The target is a phospholipid-binding protein of the PBP family.

Target sequence: MTGIDLKSSAFHDHETIPRRHAMEGENVSPPLTWSGVPDRAEELALLCEDPDAPSGTFVHWLVTGIDPHTAGLPAGWAAPGSHPHTNGYGQSGWGGPQPPAGDRAHRYFFRLYALPGPVSIPDEATADEAHRVLDRQQLASGTLVGLYQR

Starting minibinder sequence: QKSVEEYFEENKDKILELFKKNFGGKEDEKNKRRLEFTMKHFIRAVKSGKVSFDSKESPEEFAAKLVKFAQN

This is the structural model for those sequences.
């Protein structure tokens, strides 16, 4: 299976997300870089989710309509020209990790999807709702996992 | 015994005040929205049997459960 190689300059796969990107820090979205987007992709979608959350899988970040020729996002990206959805906290765009104090580190899955065209996902989509659309329609995807513990 | 929805609506202002103390206290619209979303997830969890609810709980006890549930 051909996939997208998704990375961050702020943390390595399965390593700790810096406090700057957590809710208790500056709550700034992490920087991302990637490669392997298929030429026929017409847009990208980005999902960050926590399956370890007590409420079930929690949406930290969902952005649709990302330019398919984009190869990365800076820290604190404002999603220009894209659609930052309402996250599980009820806010637009990125909402950083805030796992319960004393819990084992939670896993935060960053998933980038290459899509053949625009998708219809509710603004306040749950992780399940997003997956039903994105998993079915993707041309390619990539995953990066960050950890956070308080 | 009241439903979790009825309980929340009857105690909404007090629950919001208690919730806000744990998440900054001064950004009223952000805290209202966070509470709204946390309650949506909490109600779903109660109905699926993952979390317990007792309509005789004090608003303080209920809010403490919500604060913990809001941590993701």

All structures and binding effects here are model predictions, and experiments might show something different.

## Variant 1: F23Y and F37W

We begin with two binder mutations, F23Y in a loop and F37W in helix 2, and the variant underperforms the starting design in silico. Originally, F23 only grazes target Q98, while F37 rests against target T86, G88, Y89, G90 and E124. The variant cannot be placed reliably on the target. Tryptophan may be too bulky for that surface, but we cannot separate its effect from the tyrosine's.

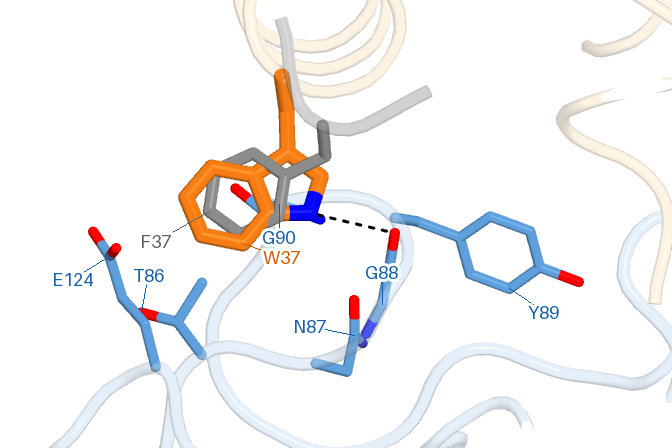
F37W beside target T86, N87, G88, Y89, G90 and E124, with the old side chain in gray, the new one in orange and target residues in blue. Dashes in these pictures mark polar contacts in a single prediction; the discussion ignores those that don't recur across predictions.

## Variant 2: R34F and N72M

Pairing R34F in helix 2 with N72M at the binder's C terminus is predicted to destabilize the complex. R34 lies against target Y89 and hydrogen-bonds to Q98. N72 touches target A53, F58 and Y89, and its backbone hydrogen-bonds to H60, Y108 and the backbone of Q98. No dependable binding geometry emerges for the variant. Both mutations put hydrophobic side chains into a partly polar region, so either could be responsible.

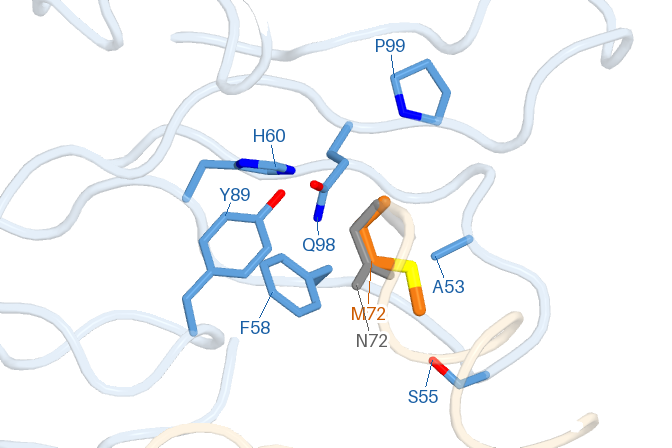
N72M with target A53, S55, F58, H60, Y89, Q98 and P99.

## Variant 3: K26Q and A45G

With K26Q in a binder loop and A45G in helix 2, computed binding goes up. Neither position touches the target consistently, before or after, so the contacts offer no explanation. We carry both mutations forward, and this becomes the best design so far.

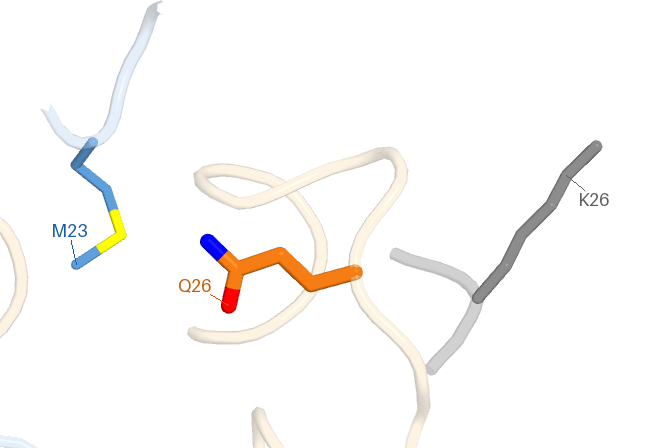
K26Q and target M23, with the old binder superimposed on the new pose.

## Variant 4: R44W and F69P

This variant combines R44W in helix 2 with F69P in helix 3 and is predicted to bind far more weakly than the best design so far. Binder R44 only brushes target T126, whereas F69 leans on target P54 and S55. After the mutations, the binder's placement is uncertain. Proline lacks the backbone NH that a helix relies on and may disturb the C-terminal end, although the large tryptophan could also contribute.

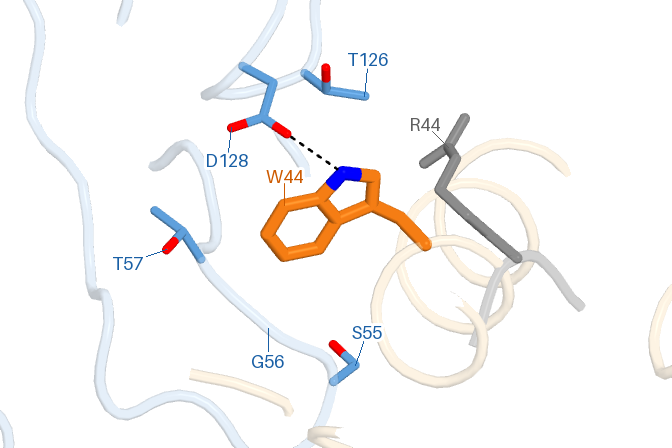
R44W with target S55, G56, T57, T126 and D128.

## Variant 5: R33Q and R44K

Computed binding goes down when helix 2 receives R33Q and R44K. Binder R33 lies against target G90 and hydrogen-bonds to its backbone; glutamine keeps the contact but loses the bond. Position 44 trades a faint touch on target T126 for one on S55. Elsewhere, binder H41 loses its hydrogen bond to the target's G88 backbone, and binder K68 leaves target P100. Arginine's reach at position 33 may matter, though this pair does not isolate it.

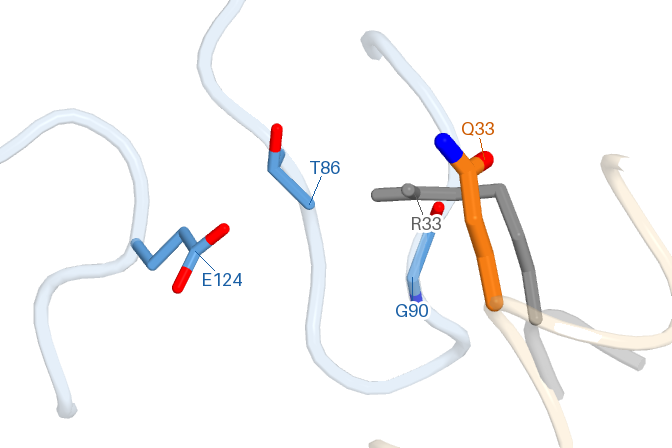
R33Q with target T86, G90 and E124.

## Variant 6: Q26E and N72D

Two loop mutations, Q26E and N72D, are predicted to destabilize the complex severely. Binder Q26 has no lasting target contact, but N72 sits against target A53 and F58, with its backbone bonded to H60, Y108 and Q98. The variant finds no convincing position on the target. Both mutations add negative charge, and an aspartate beside the terminal carboxylate could be costly to bury, but that remains an inference.

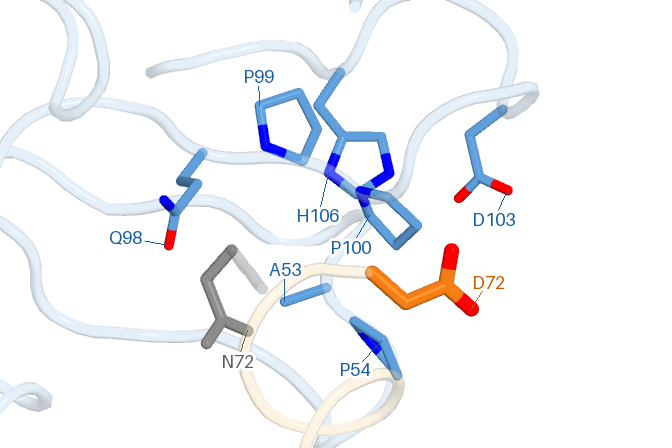
N72D with target A53, P54, Q98, P99, P100, D103 and H106, with the variant superimposed on the earlier design's pose.

## Variant 7: F23Y and R34Y

F23Y returns, now alongside R34Y, and the variant underperforms in silico. Locally, little changes: binder Y23 still skims target Q98, and Y34, like arginine, contacts target Y89 and hydrogen-bonds to Q98. Binder K68 does lose its contact with target P100, but the contacts do not tell us which mutation causes the decline.

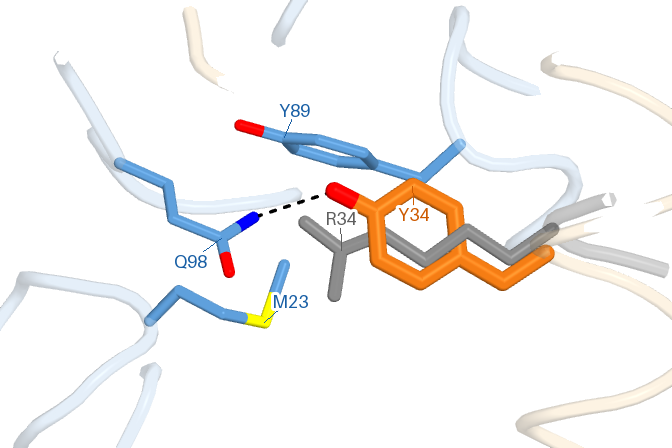
R34Y with target M23, Y89 and Q98.

## Variant 8: F37L

On its own, F37L is predicted to make the binder bind much more weakly. The phenylalanine spans target T86, G88, Y89, G90 and E124, and with leucine there is no reliable model of the complex. Glycines leave the target's backbone exposed, offering a surface that suits a flat ring. Leucine is also hydrophobic, but its smaller, branched shape probably covers that surface poorly.

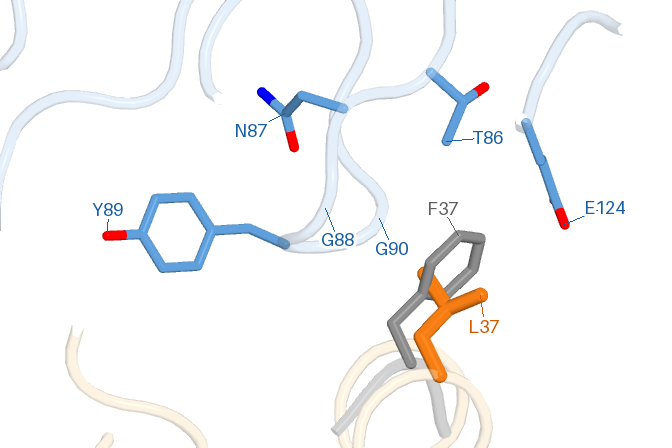
F37L with target T86, N87, G88, Y89, G90 and E124.

## Variant 9: N72W

When the terminal residue alone changes, through N72W, computed binding goes down. Tryptophan retains the contacts with target A53 and F58, adds Y89, and keeps the backbone hydrogen bonds to Q98 and Y108. However, the bond to target H60 disappears. Binder K68 and F69 also lose target P100 and P54, respectively, while binder F23 settles against target Q98. The large ring seems to fit only by shifting the binder's end.

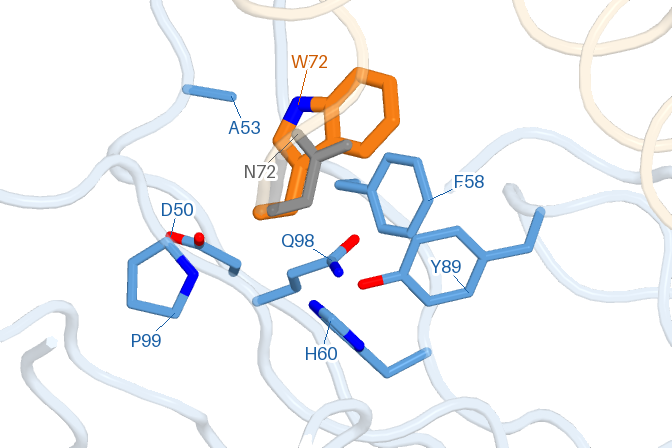
N72W with target D50, A53, F58, H60, Y89, Q98 and P99.

## Variant 10: H41N

H41N, in helix 2, outperforms the best design so far in silico. The histidine contacts target F58 and hydrogen-bonds to the G88 backbone, whereas asparagine only lightly touches S55, F58 and G88. The gains appear elsewhere: binder Q71 forms a hydrogen bond to target R150, and binder N72 meets target Y89. Perhaps the smaller side chain lets the C terminus seat more closely. We keep N41.

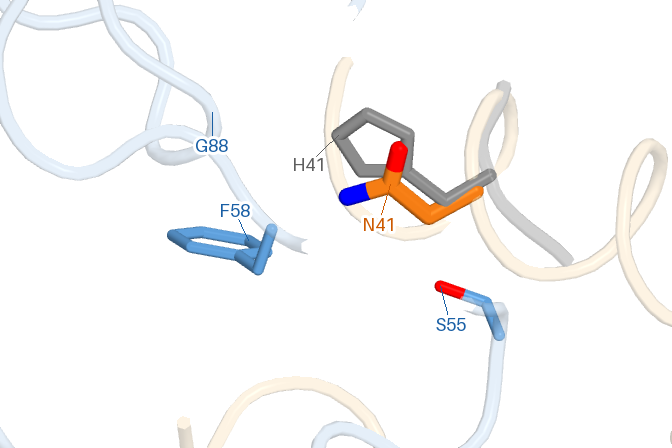
H41N with target S55, F58 and G88.

## Variant 11: R33H

With R33H, computed binding drops sharply. In the best design so far, binder R33 contacts target G90, hydrogen-bonds to its backbone and forms a salt bridge with target E124. The histidine variant cannot be positioned with confidence. Like the glutamine tried earlier, histidine is shorter than arginine and largely uncharged, which suggests that this site favors a long, positive side chain.

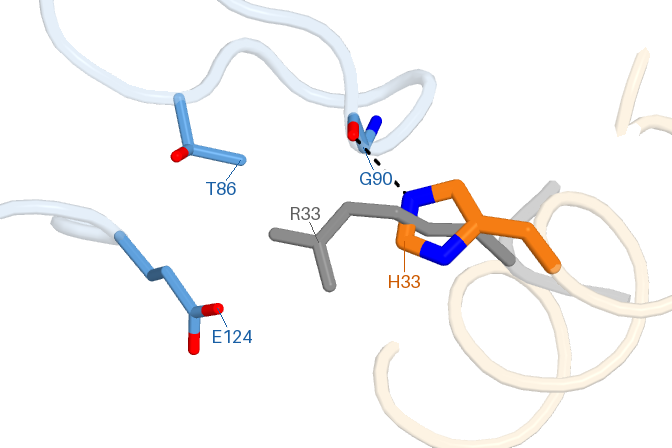
R33H with target T86, G90 and E124.

## Variant 12: R34Y

Tested alone, R34Y is predicted to destabilize the complex. Tyrosine again reproduces arginine's contact with target Y89 and its hydrogen bond to Q98. Yet binder Q71 loses its bond to target R150, and binder N72 loses target Y89. Every variant with an aromatic ring at position 34 has underperformed in silico, so arginine's flexibility or charge may matter even when the local partners stay the same.

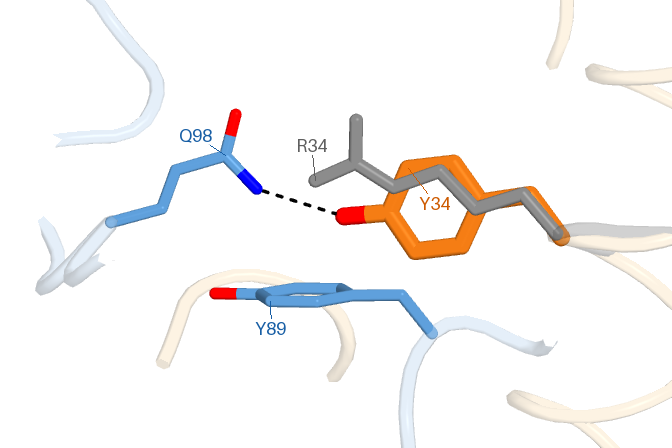
R34Y with target Y89 and Q98.

## Variant 13: Q26K and S48K

Q26K restores the original loop lysine, S48K adds another in helix 2, and computed binding is essentially unchanged. Neither binder position holds a persistent contact with the target in either design, consistent with tolerant sites outside the interface. We keep Q26 and S48.

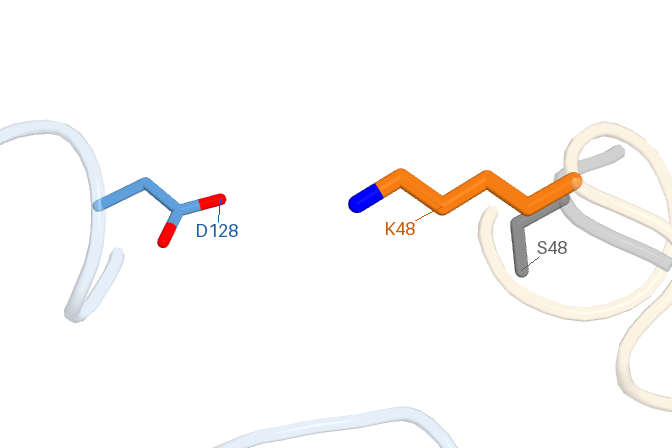
S48K and target D128.

## Variant 14: F37L

We see F37L again, now with N41 present, and it is predicted to bind far more weakly. The ring's contacts with target T86, G88, Y89, G90 and E124 once more give way to an uncertain placement. The repeat strengthens the inference that hydrophobicity alone is insufficient here.

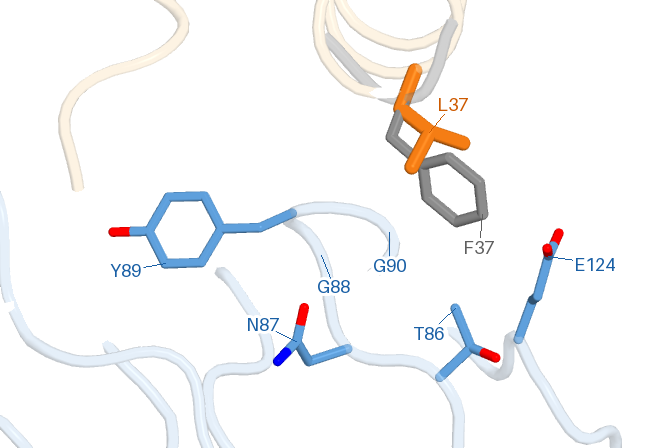
F37L with target T86, N87, G88, Y89, G90 and E124.

## Variant 15: F69V

F69V, in helix 3, is predicted to stabilize the complex substantially. Phenylalanine touches target P54 and S55, while valine touches only S55. But binder N41 now hydrogen-bonds to the target's G88 backbone, binder R44 rests on target T126, and binder K50 reaches target S55. Removing the bulky ring may let the surrounding surface close in. Unlike the proline tried earlier, valine also preserves the backbone NH. We carry V69 forward.

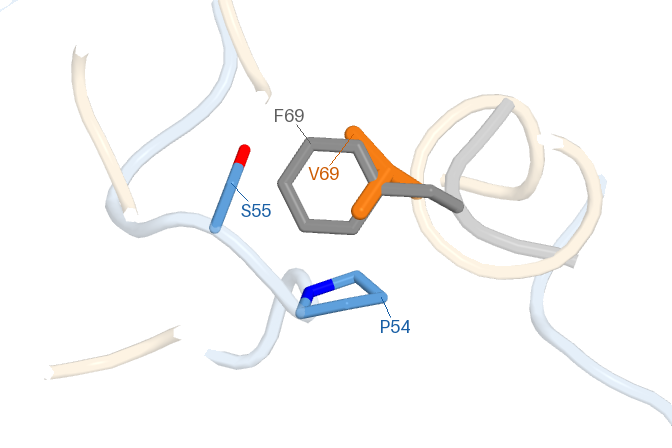
F69V with target P54 and S55.

## Variant 16: K30I

K30I, in helix 2, performs about the same in silico as the best design so far. The lysine has no regular partner on the target, and isoleucine merely brushes target Q91, apparently too little to matter. K30 stays.

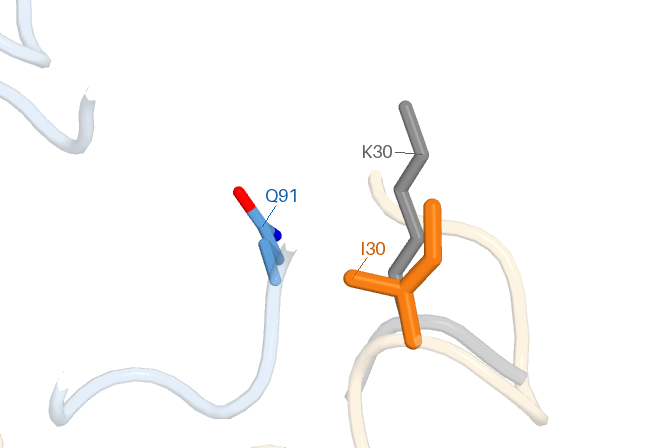
K30I and target Q91.

## What the predictions favor

The overall best is variant 15, which carries K26Q, H41N, A45G and F69V. It is predicted to bind far more tightly than the starting design, with a confidently modelled interface.

Final sequence: QKSVEEYFEENKDKILELFKKNFGGQEDEKNKRRLEFTMKNFIRGVKSGKVSFDSKESPEEFAAKLVKVAQN

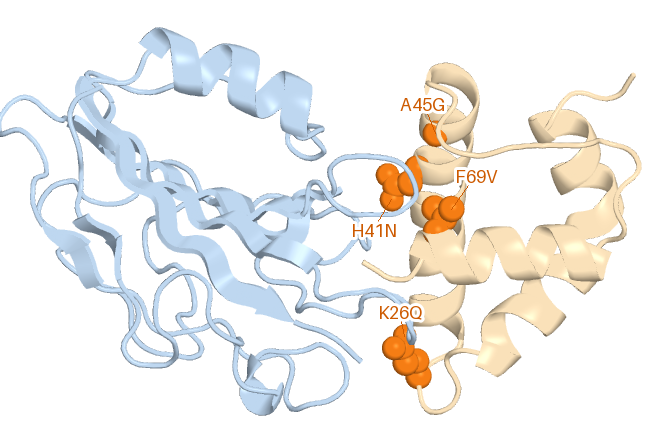
The whole final complex, with the target in pale blue, the binder in pale orange and the side chains that differ from the start as orange spheres.

The predictions favor a binder whose helix 2 lies along the target loop from T86 to G90. Binder position 37 calls for phenylalanine's flat ring. Arginine suits position 33, bonding to the target's G90 backbone, and position 34, engaging target Y89 and Q98. Binder K40 adds a salt bridge to target E124, although no variant tests it.

Smaller side chains are favored at binder positions 41 and 69: asparagine by the target's G88 backbone and valine against target S55. Around them, binder R44 meets target T126, K50 and V51 meet target S55, and K68 meets target P54 and P100. At the C terminus, binder Q71 bonds to target R150, while a compact, neutral N72 lies against target F58 and Y89 and offers its backbone to H60, Y89, Q98 and Y108.

The predictions argue against leucine at binder position 37, histidine at 33, tyrosine at 34 and tryptophan at 72. Tryptophan at 37 or 44, glutamine at 33, phenylalanine at 34, proline at 69 and methionine or aspartate at 72 are also suspect, but each appears only alongside another mutation.